Engineer: The target is late endosomal/lysosomal adaptor and MAPK and MTOR activator 5, from Mollusca.

Target sequence: MERQLEKHLEETCRVPGISGALCADNNGLCLAARGCKPELAGHVASIAQQASQLHPNASTTPVICIESEGGSVLIKSENDVTMAMFKTPL

Starting antibody Fv: VH: EVQLVQSGAEVKKPGSSVKVSCKASGGNFRDYIISWVRQAPGQGLEWMGAILASDGTTNYAQKFQGRVTITADESTSTAYMELSSLRSEDTAVYYCARLRFAGFSLDYWGQGTLVTVSS VL: NFMLTQPHSVSESPGKTVTISCTRSSGDISDYLVQWYQQRPGSAPTTVIYEGYYRPSGVPDRFSGSIDSSSNSASLTISGLKTEDEADYYCQSKTGSRVNLVFGGGTKLTVL

Modelled complex:
Amino acid sequence: MERQLEKHLEETCRVPGISGALCADNNGLCLAARGCKPELAGHVASIAQQASQLHPNASTTPVICIESEGGSVLIKSENDVTMAMFKTPL
Amino acid sequence: EVQLVQSGAEVKKPGSSVKVSCKASGGNFRDYIISWVRQAPGQGLEWMGAILASDGTTNYAQKFQGRVTITADESTSTAYMELSSLRSEDTAVYYCARLRFAGFSLDYWGQGTLVTVSS
Amino acid sequence: NFMLTQPHSVSESPGKTVTISCTRSSGDISDYLVQWYQQRPGSAPTTVIYEGYYRPSGVPDRFSGSIDSSSNSASLTISGLKTEDEADYYCQSKTGSRVNLVFGGGTKLTVL
């Protein structure tokens, strides 16, 4: 299971500009990580939980985009798993 | 399997330019990021810059800014590095290598191209 | 900006273990992913460790990578040294917010 998830994350990181990816469970446990620190899983899960409270009546979970000088992070939760993708400008 | 094949050795005079080619095979060139690294005789590795083949976005090391131009031609699956205003200290082996964004590693390397700058 | 500092040379006997250090001058090395390259004379470099700990297919498990936050360094460890391991070894990391690669100065490994 987690070996297949790491392989999926590696394939995701082949998209140009994607420098890393991770998956976290609802408790902030890192399920898989590539190109980034697994310790970020707790932060990613917490951000997704708080962001969902801004749209409590939405039928779908929000996509969270955090933009900074050093790149961006896209975060989305589905099926009790939170995914984060890290982008770095060339 | 990914392969990077570079153009042959060159001898250049100071003040001239050199353009080294790097032909890729074994994958989808549009998705490649081609990095250029040089190595002077008896010296270490020095990163020069990189290009994203799909849109031509480049980033150059500060040391080479203004002298290096990196390009890519999708139709031939070939990247190029041109270094201008050559000096004797530019004598080096020039490598192309594919950059993986995940972890920022160079996973496939060309064979190297010796460029000799002499009067 | 920062530097990656490696010992100029190391030597050890066949069958023994050697560790090559790569010390980051500023910024926390644990915040970055470190690669290790092997370069035999006359050849292009090849990757032996990527993302701090992983070995590419075909690299023997006697090659391992580690991070030591207290010394702000990464290390390449080669156990069971063979004469074929005699090569130059380079660490590499990224700097800044864009993709800019920095190499260490290189370490010449001699297997006596």

Analyst: Every structure and binding outcome here comes from computation rather than measurement.

Engineer: What happens in the first round, with VH A102P + VL V99I?

Analyst: Predicted binding is weaker, so the starting design remains the parent sequence. VH A102 in CDR-H3 rests against target C13, while VL V99 in CDR-L3 touches target L90 and shares a backbone hydrogen bond with P89. The variant cannot be placed reliably, leaving the cause unclear.

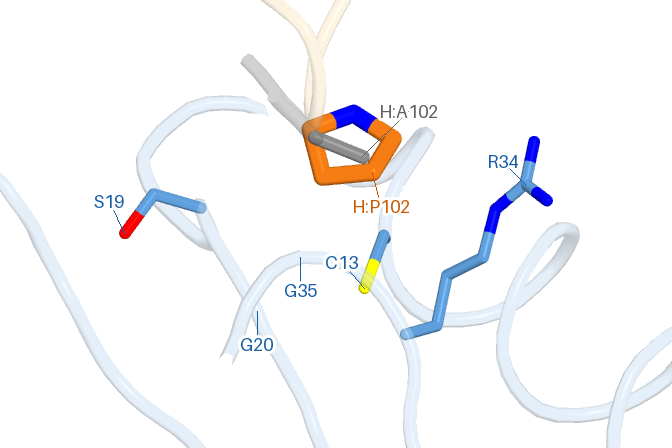
VH A102P near target C13, S19 and R34, with the old side chain gray, the new one orange and target residues blue. Here and below, any dashes link polar atoms that lie close in one sampled model; the discussion ignores those that don't recur across predictions.

Engineer: What about VL Y54R, in CDR-L2?

Analyst: The modelled interface improves, and this becomes the parent sequence. The tyrosine has no consistent partner. Arginine forms a salt bridge with target E6, hydrogen-bonds to the A33 backbone and lies against R34, apparently outweighing the repulsion between the arginines. VL S30 also gains a backbone hydrogen bond to target K37, and VL E51 settles against target R34 and G35.

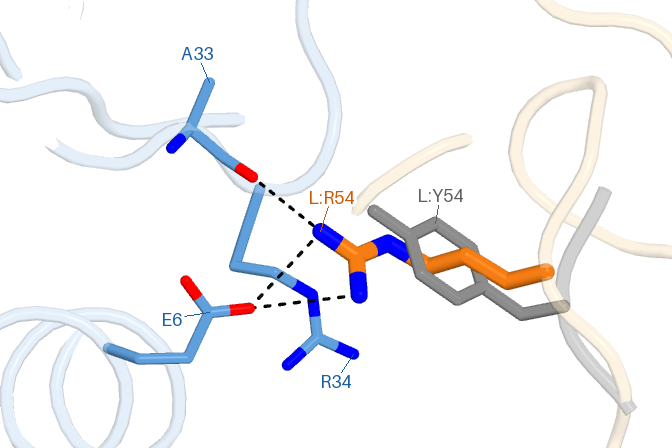
VL Y54R with target E6, A33 and R34.

Engineer: How does VH R100G + F104L fare in CDR-H3?

Analyst: It comes out far behind in the prediction and is dropped. In the parent sequence, VH R100 sits near the like-charged target R34, and VH F104 covers target S19 and T88. Glycine may loosen the loop and leucine may fill less space, but there is no dependable pose to check.

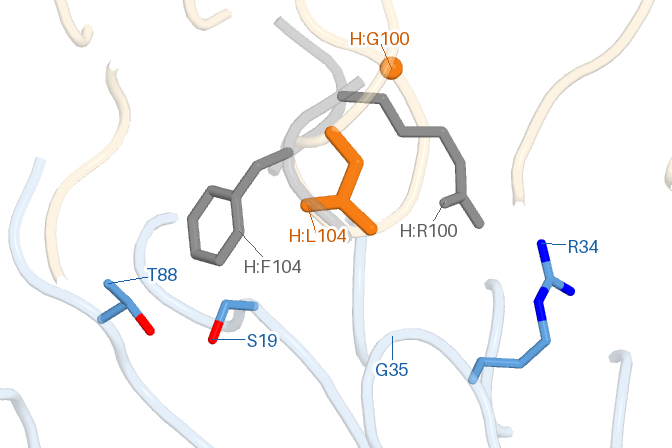
VH R100G + F104L with target S19, R34, G35 and T88.

Engineer: And VH R100Q + A102Y?

Analyst: Predicted binding is about level, so the parent sequence stays. Glutamine removes the like-charge pairing and grazes target R14. Tyrosine extends from target C13 to L9, E10, S19, G20 and R34, hydrogen-bonding to the L9 backbone, while VL E51 loses its snug fit against target G35. The broader contact brings no clear net gain.

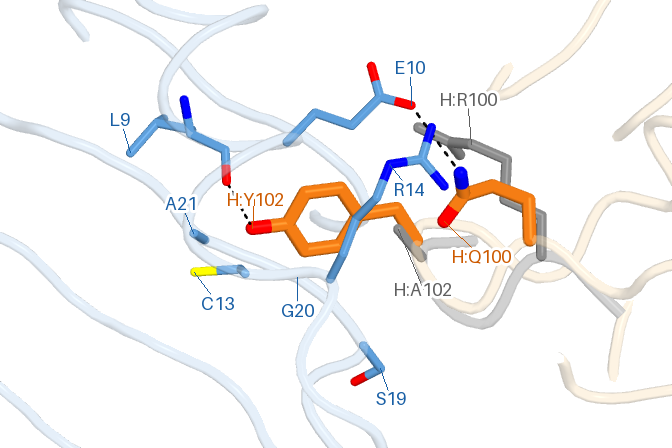
VH R100Q + A102Y with target L9, E10, C13, R14 and S19.

Engineer: What does VH F101Y + VL L33A do?

Analyst: The modelled interaction gets weaker, and neither mutation is kept. Tyrosine retains most of the ring's contacts and adds hydrogen bonds to the target backbone at T88 and L90. In CDR-L1, however, alanine gives up leucine's contact with target G35 and C36. Hydrogen bonds from VH G103, VL S30 and VL E51 also disappear. Either mutation could be responsible.

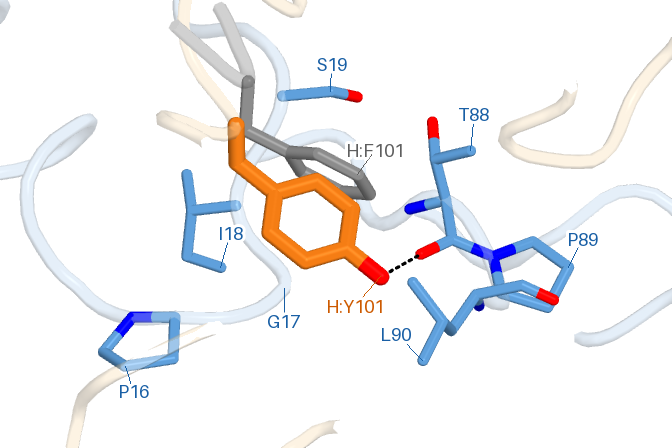
VH F101Y with target G17, I18, S19, T88 and L90.

Engineer: Next is VH R100F + F101Q.

Analyst: Predicted binding is stronger, and both enter the parent sequence. VH F100 replaces a positive charge near target R34 with a ring against helix residues E10 and C13. VH Q101 gives up contact with target S19, T88 and L90, but hydrogen-bonds to the backbone of C13, V15, G17 and I18. An amide both donates and accepts hydrogen bonds, which plausibly suits this exposed backbone, though the round cannot divide the credit.

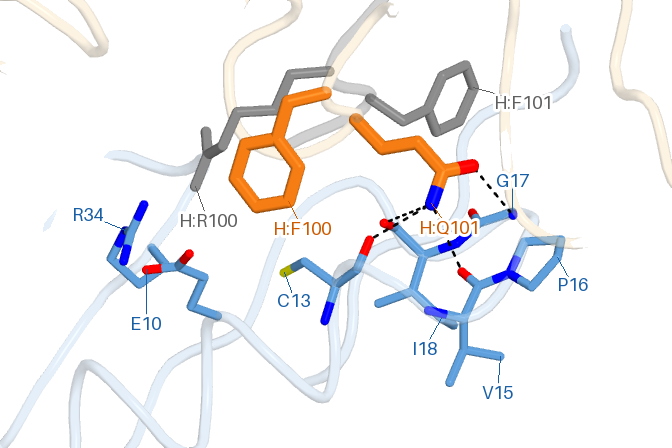
VH R100F + F101Q with target E10, C13, V15, G17 and I18.

Engineer: What comes of VH Q101S alone?

Analyst: The modelled interface deteriorates, so glutamine stays. Serine only brushes the same target loop, without the backbone hydrogen bonds, and VH F100 loses contact with target E10. Polarity alone seems insufficient without glutamine's reach.

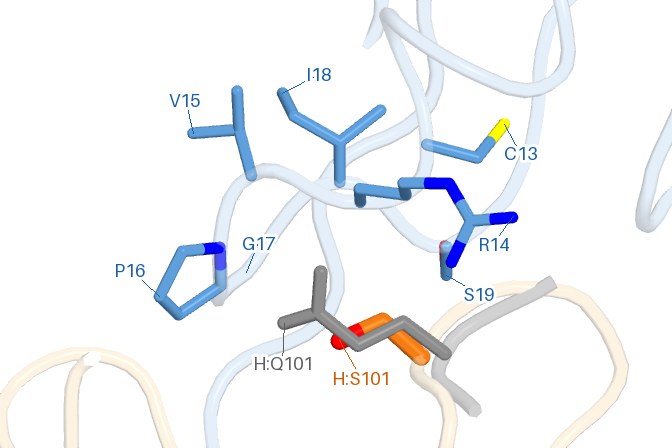
VH Q101S with the target stretch from C13 to S19.

Engineer: And VH G103P, further along CDR-H3?

Analyst: Predicted binding is much weaker, and glycine is retained. It lightly touches target S19 and G35, whereas proline grazes only G35 and VH A102 gains contact with target S19. These small shifts hardly explain the drop. Proline's rigid ring and missing backbone NH may matter.

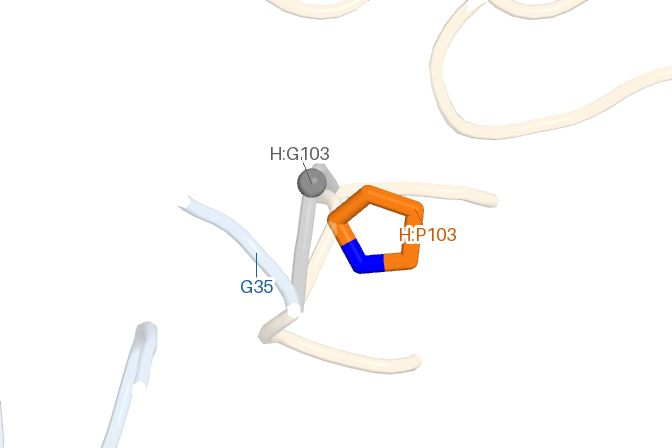
VH G103P beside target G35.

Engineer: How does VL R54E compare?

Analyst: It falls far behind the parent sequence in the prediction and is discarded. The salt bridge to target E6 and the hydrogen bond to A33 both vanish. Glutamate might seem a partner for target R34, but it finds no lasting contact, perhaps because it is shorter and E6 repels it.

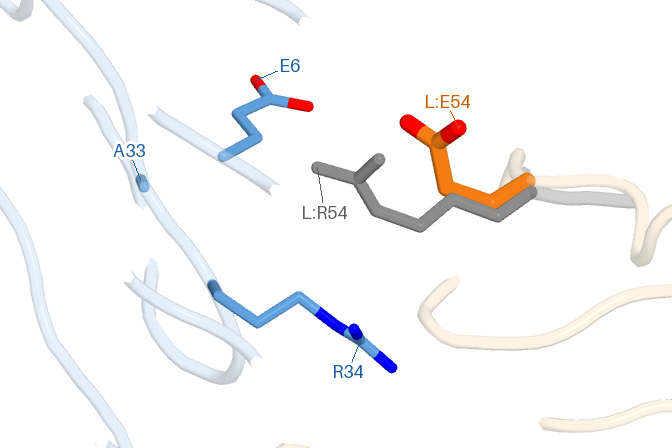
VL R54E with target E6, A33 and R34.

Engineer: What about VH Q101G + VL R54Y?

Analyst: The modelled interaction gets much weaker, so both are rejected. They remove the amide that binds the target's loop backbone and the charge that pairs with target E6. Both losses probably count, although no trustworthy pose emerges.

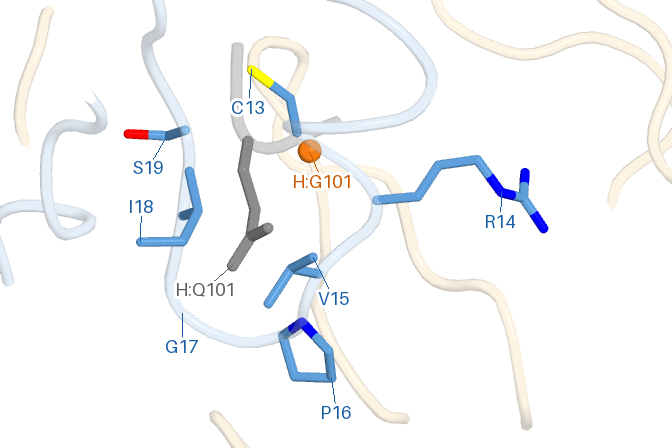
VH Q101G with the target stretch from C13 to S19.

Engineer: And VH R98W + VL R98W?

Analyst: The modelled interface deteriorates sharply, and both arginines stay. VH R98 lies near the like-charged target R14, while VL R98 leans on target L90 and hydrogen-bonds to its backbone. The variant's placement is too uncertain to show which bulky tryptophan causes trouble.

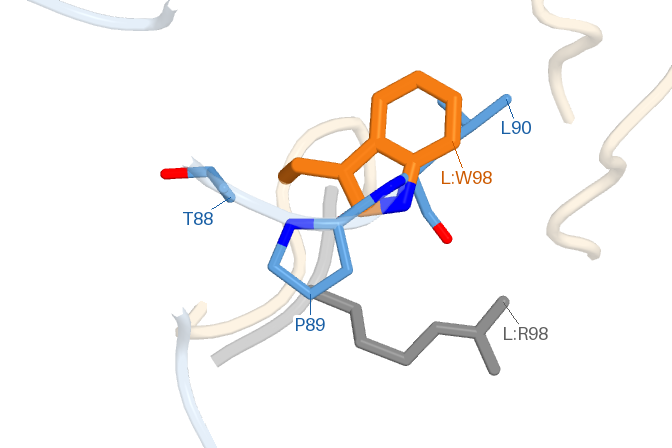
VL R98W, laid onto the earlier design's pose, with target T88, P89 and L90.

Engineer: What does VH G103T give?

Analyst: Much weaker predicted binding, leaving the parent sequence unchanged. Threonine's branched side chain may not fit where glycine skims target S19 and G35, but no reliable structure confirms that.

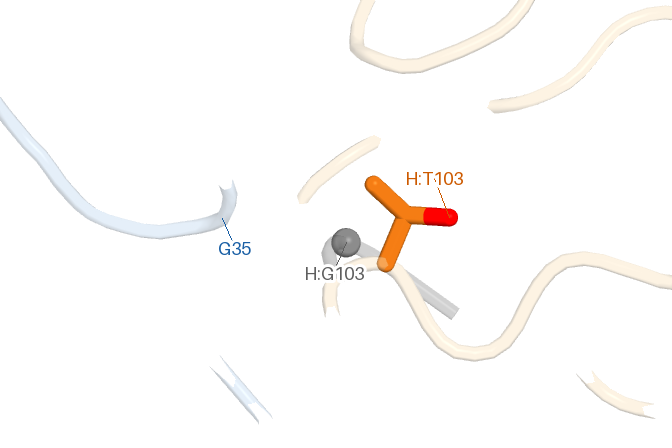
VH G103T beside target G35.

Engineer: How about VH A50L + VL R54Y?

Analyst: The pair comes out behind in the prediction and is set aside. In CDR-H2, leucine only brushes target L90, as alanine does. VH I33 and L52 gain contact with that residue, while VH T57 loses it. VL Y54 forfeits the bonds to target E6 and A33, the likelier cause given the earlier single mutations there.

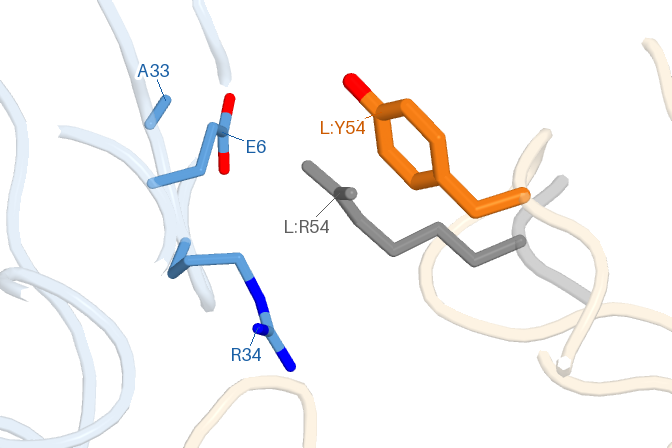
VL R54Y with target E6, A33 and R34.

Engineer: What happens with VH G103D?

Analyst: Predicted binding is far weaker, so it is not kept. Aspartate adds bulk and charge where glycine approaches target S19 and G35. With no credible pose, either could be the problem.

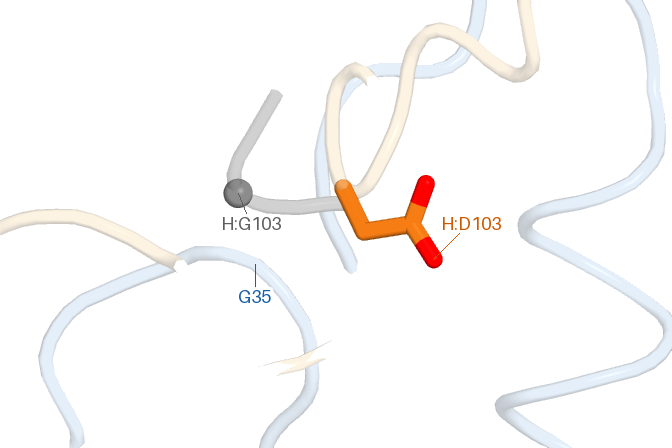
VH G103D beside target G35.

Engineer: And VH G103N?

Analyst: The modelled interaction again gets much weaker, and glycine stays. Neutral asparagine also yields no dependable pose, so charge alone is an unlikely explanation. Together with proline, threonine and aspartate, it suggests that the loop needs glycine's small size or backbone freedom beside target S19 and G35.

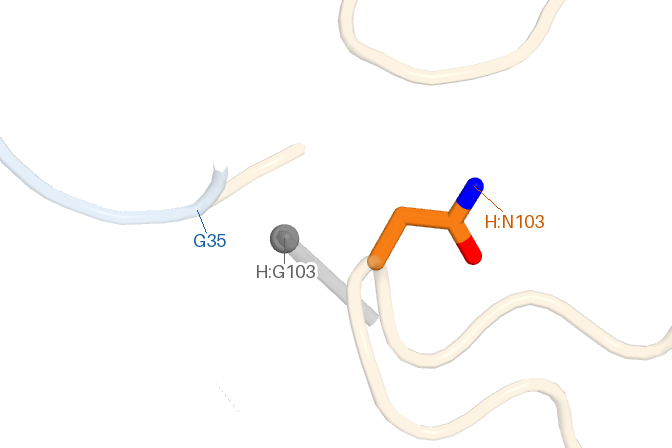
VH G103N beside target G35.

Engineer: What about VH S105T + VL D31E?

Analyst: This comes out ahead in the prediction, and both are carried forward. Neither serine nor threonine at this CDR-H3 position holds a target contact. In CDR-L1, glutamate loses aspartate's salt bridge to target K37, while VL L33 gains contact with target C36. The contacts do not readily explain the gain, and neither mutation is tested alone.

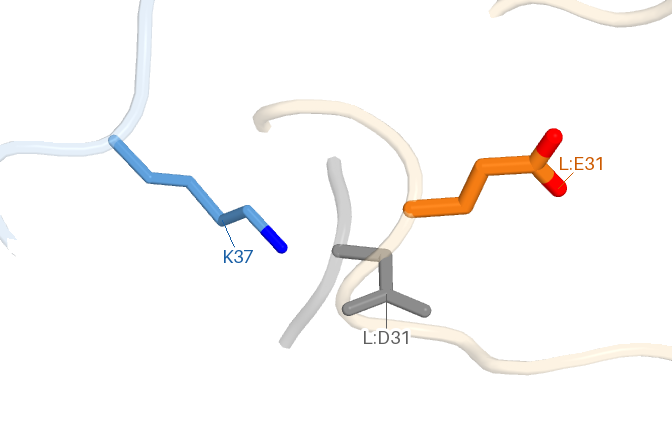
VL D31E with target K37.

Engineer: Which design is best overall?

Analyst: The one carrying VH R100F + F101Q + S105T and VL D31E + Y54R. Its predicted binding is far stronger than the starting design's, with moderate confidence in the modelled interface.

Final sequence: VH: EVQLVQSGAEVKKPGSSVKVSCKASGGNFRDYIISWVRQAPGQGLEWMGAILASDGTTNYAQKFQGRVTITADESTSTAYMELSSLRSEDTAVYYCARLFQAGFTLDYWGQGTLVTVSS VL: NFMLTQPHSVSESPGKTVTISCTRSSGDISEYLVQWYQQRPGSAPTTVIYEGYRRPSGVPDRFSGSIDSSSNSASLTISGLKTEDEADYYCQSKTGSRVNLVFGGGTKLTVL

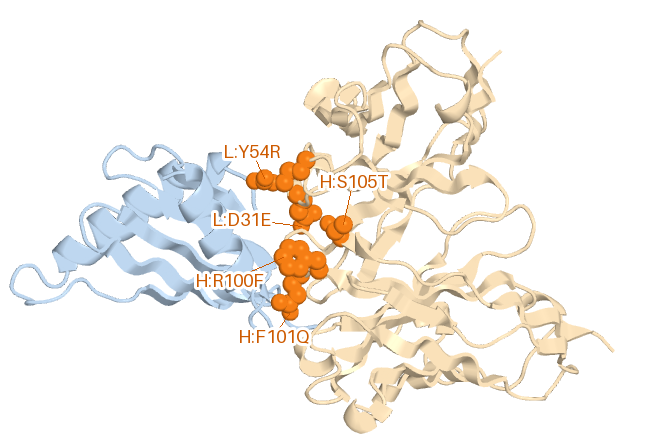
The whole final complex, with the target pale blue, the binder pale orange and side chains that differ from the start as orange spheres.

Engineer: What does this target want from a binder?

Analyst: In CDR-H3, the predictions favor an aromatic ring at VH 100 against target E10 and C13, paired with a long amide at VH 101 that reaches the target backbone from C13 to I18. They strongly favor glycine at VH 103, which shares a backbone hydrogen bond with target S19 in the final model. At VL 54 they favor a long, positive side chain reaching target E6 and the A33 backbone.

Retained contacts surround these. VH F104 covers target S19 and T88, VL L33 meets target G35 and C36, and the acidic VL E51 pairs with target R34. VL R98 and V99 hold the target's end at P89 and L90, helped by VH I33, T57 and N59. Their individual contributions remain untested.

The predictions argue against adding a side chain at VH 103, shortening VH Q101, or putting glutamate or tyrosine at VL 54. They also caution against judging by contacts alone, since added contacts can bring no gain and a salt bridge can disappear while the modelled interface improves.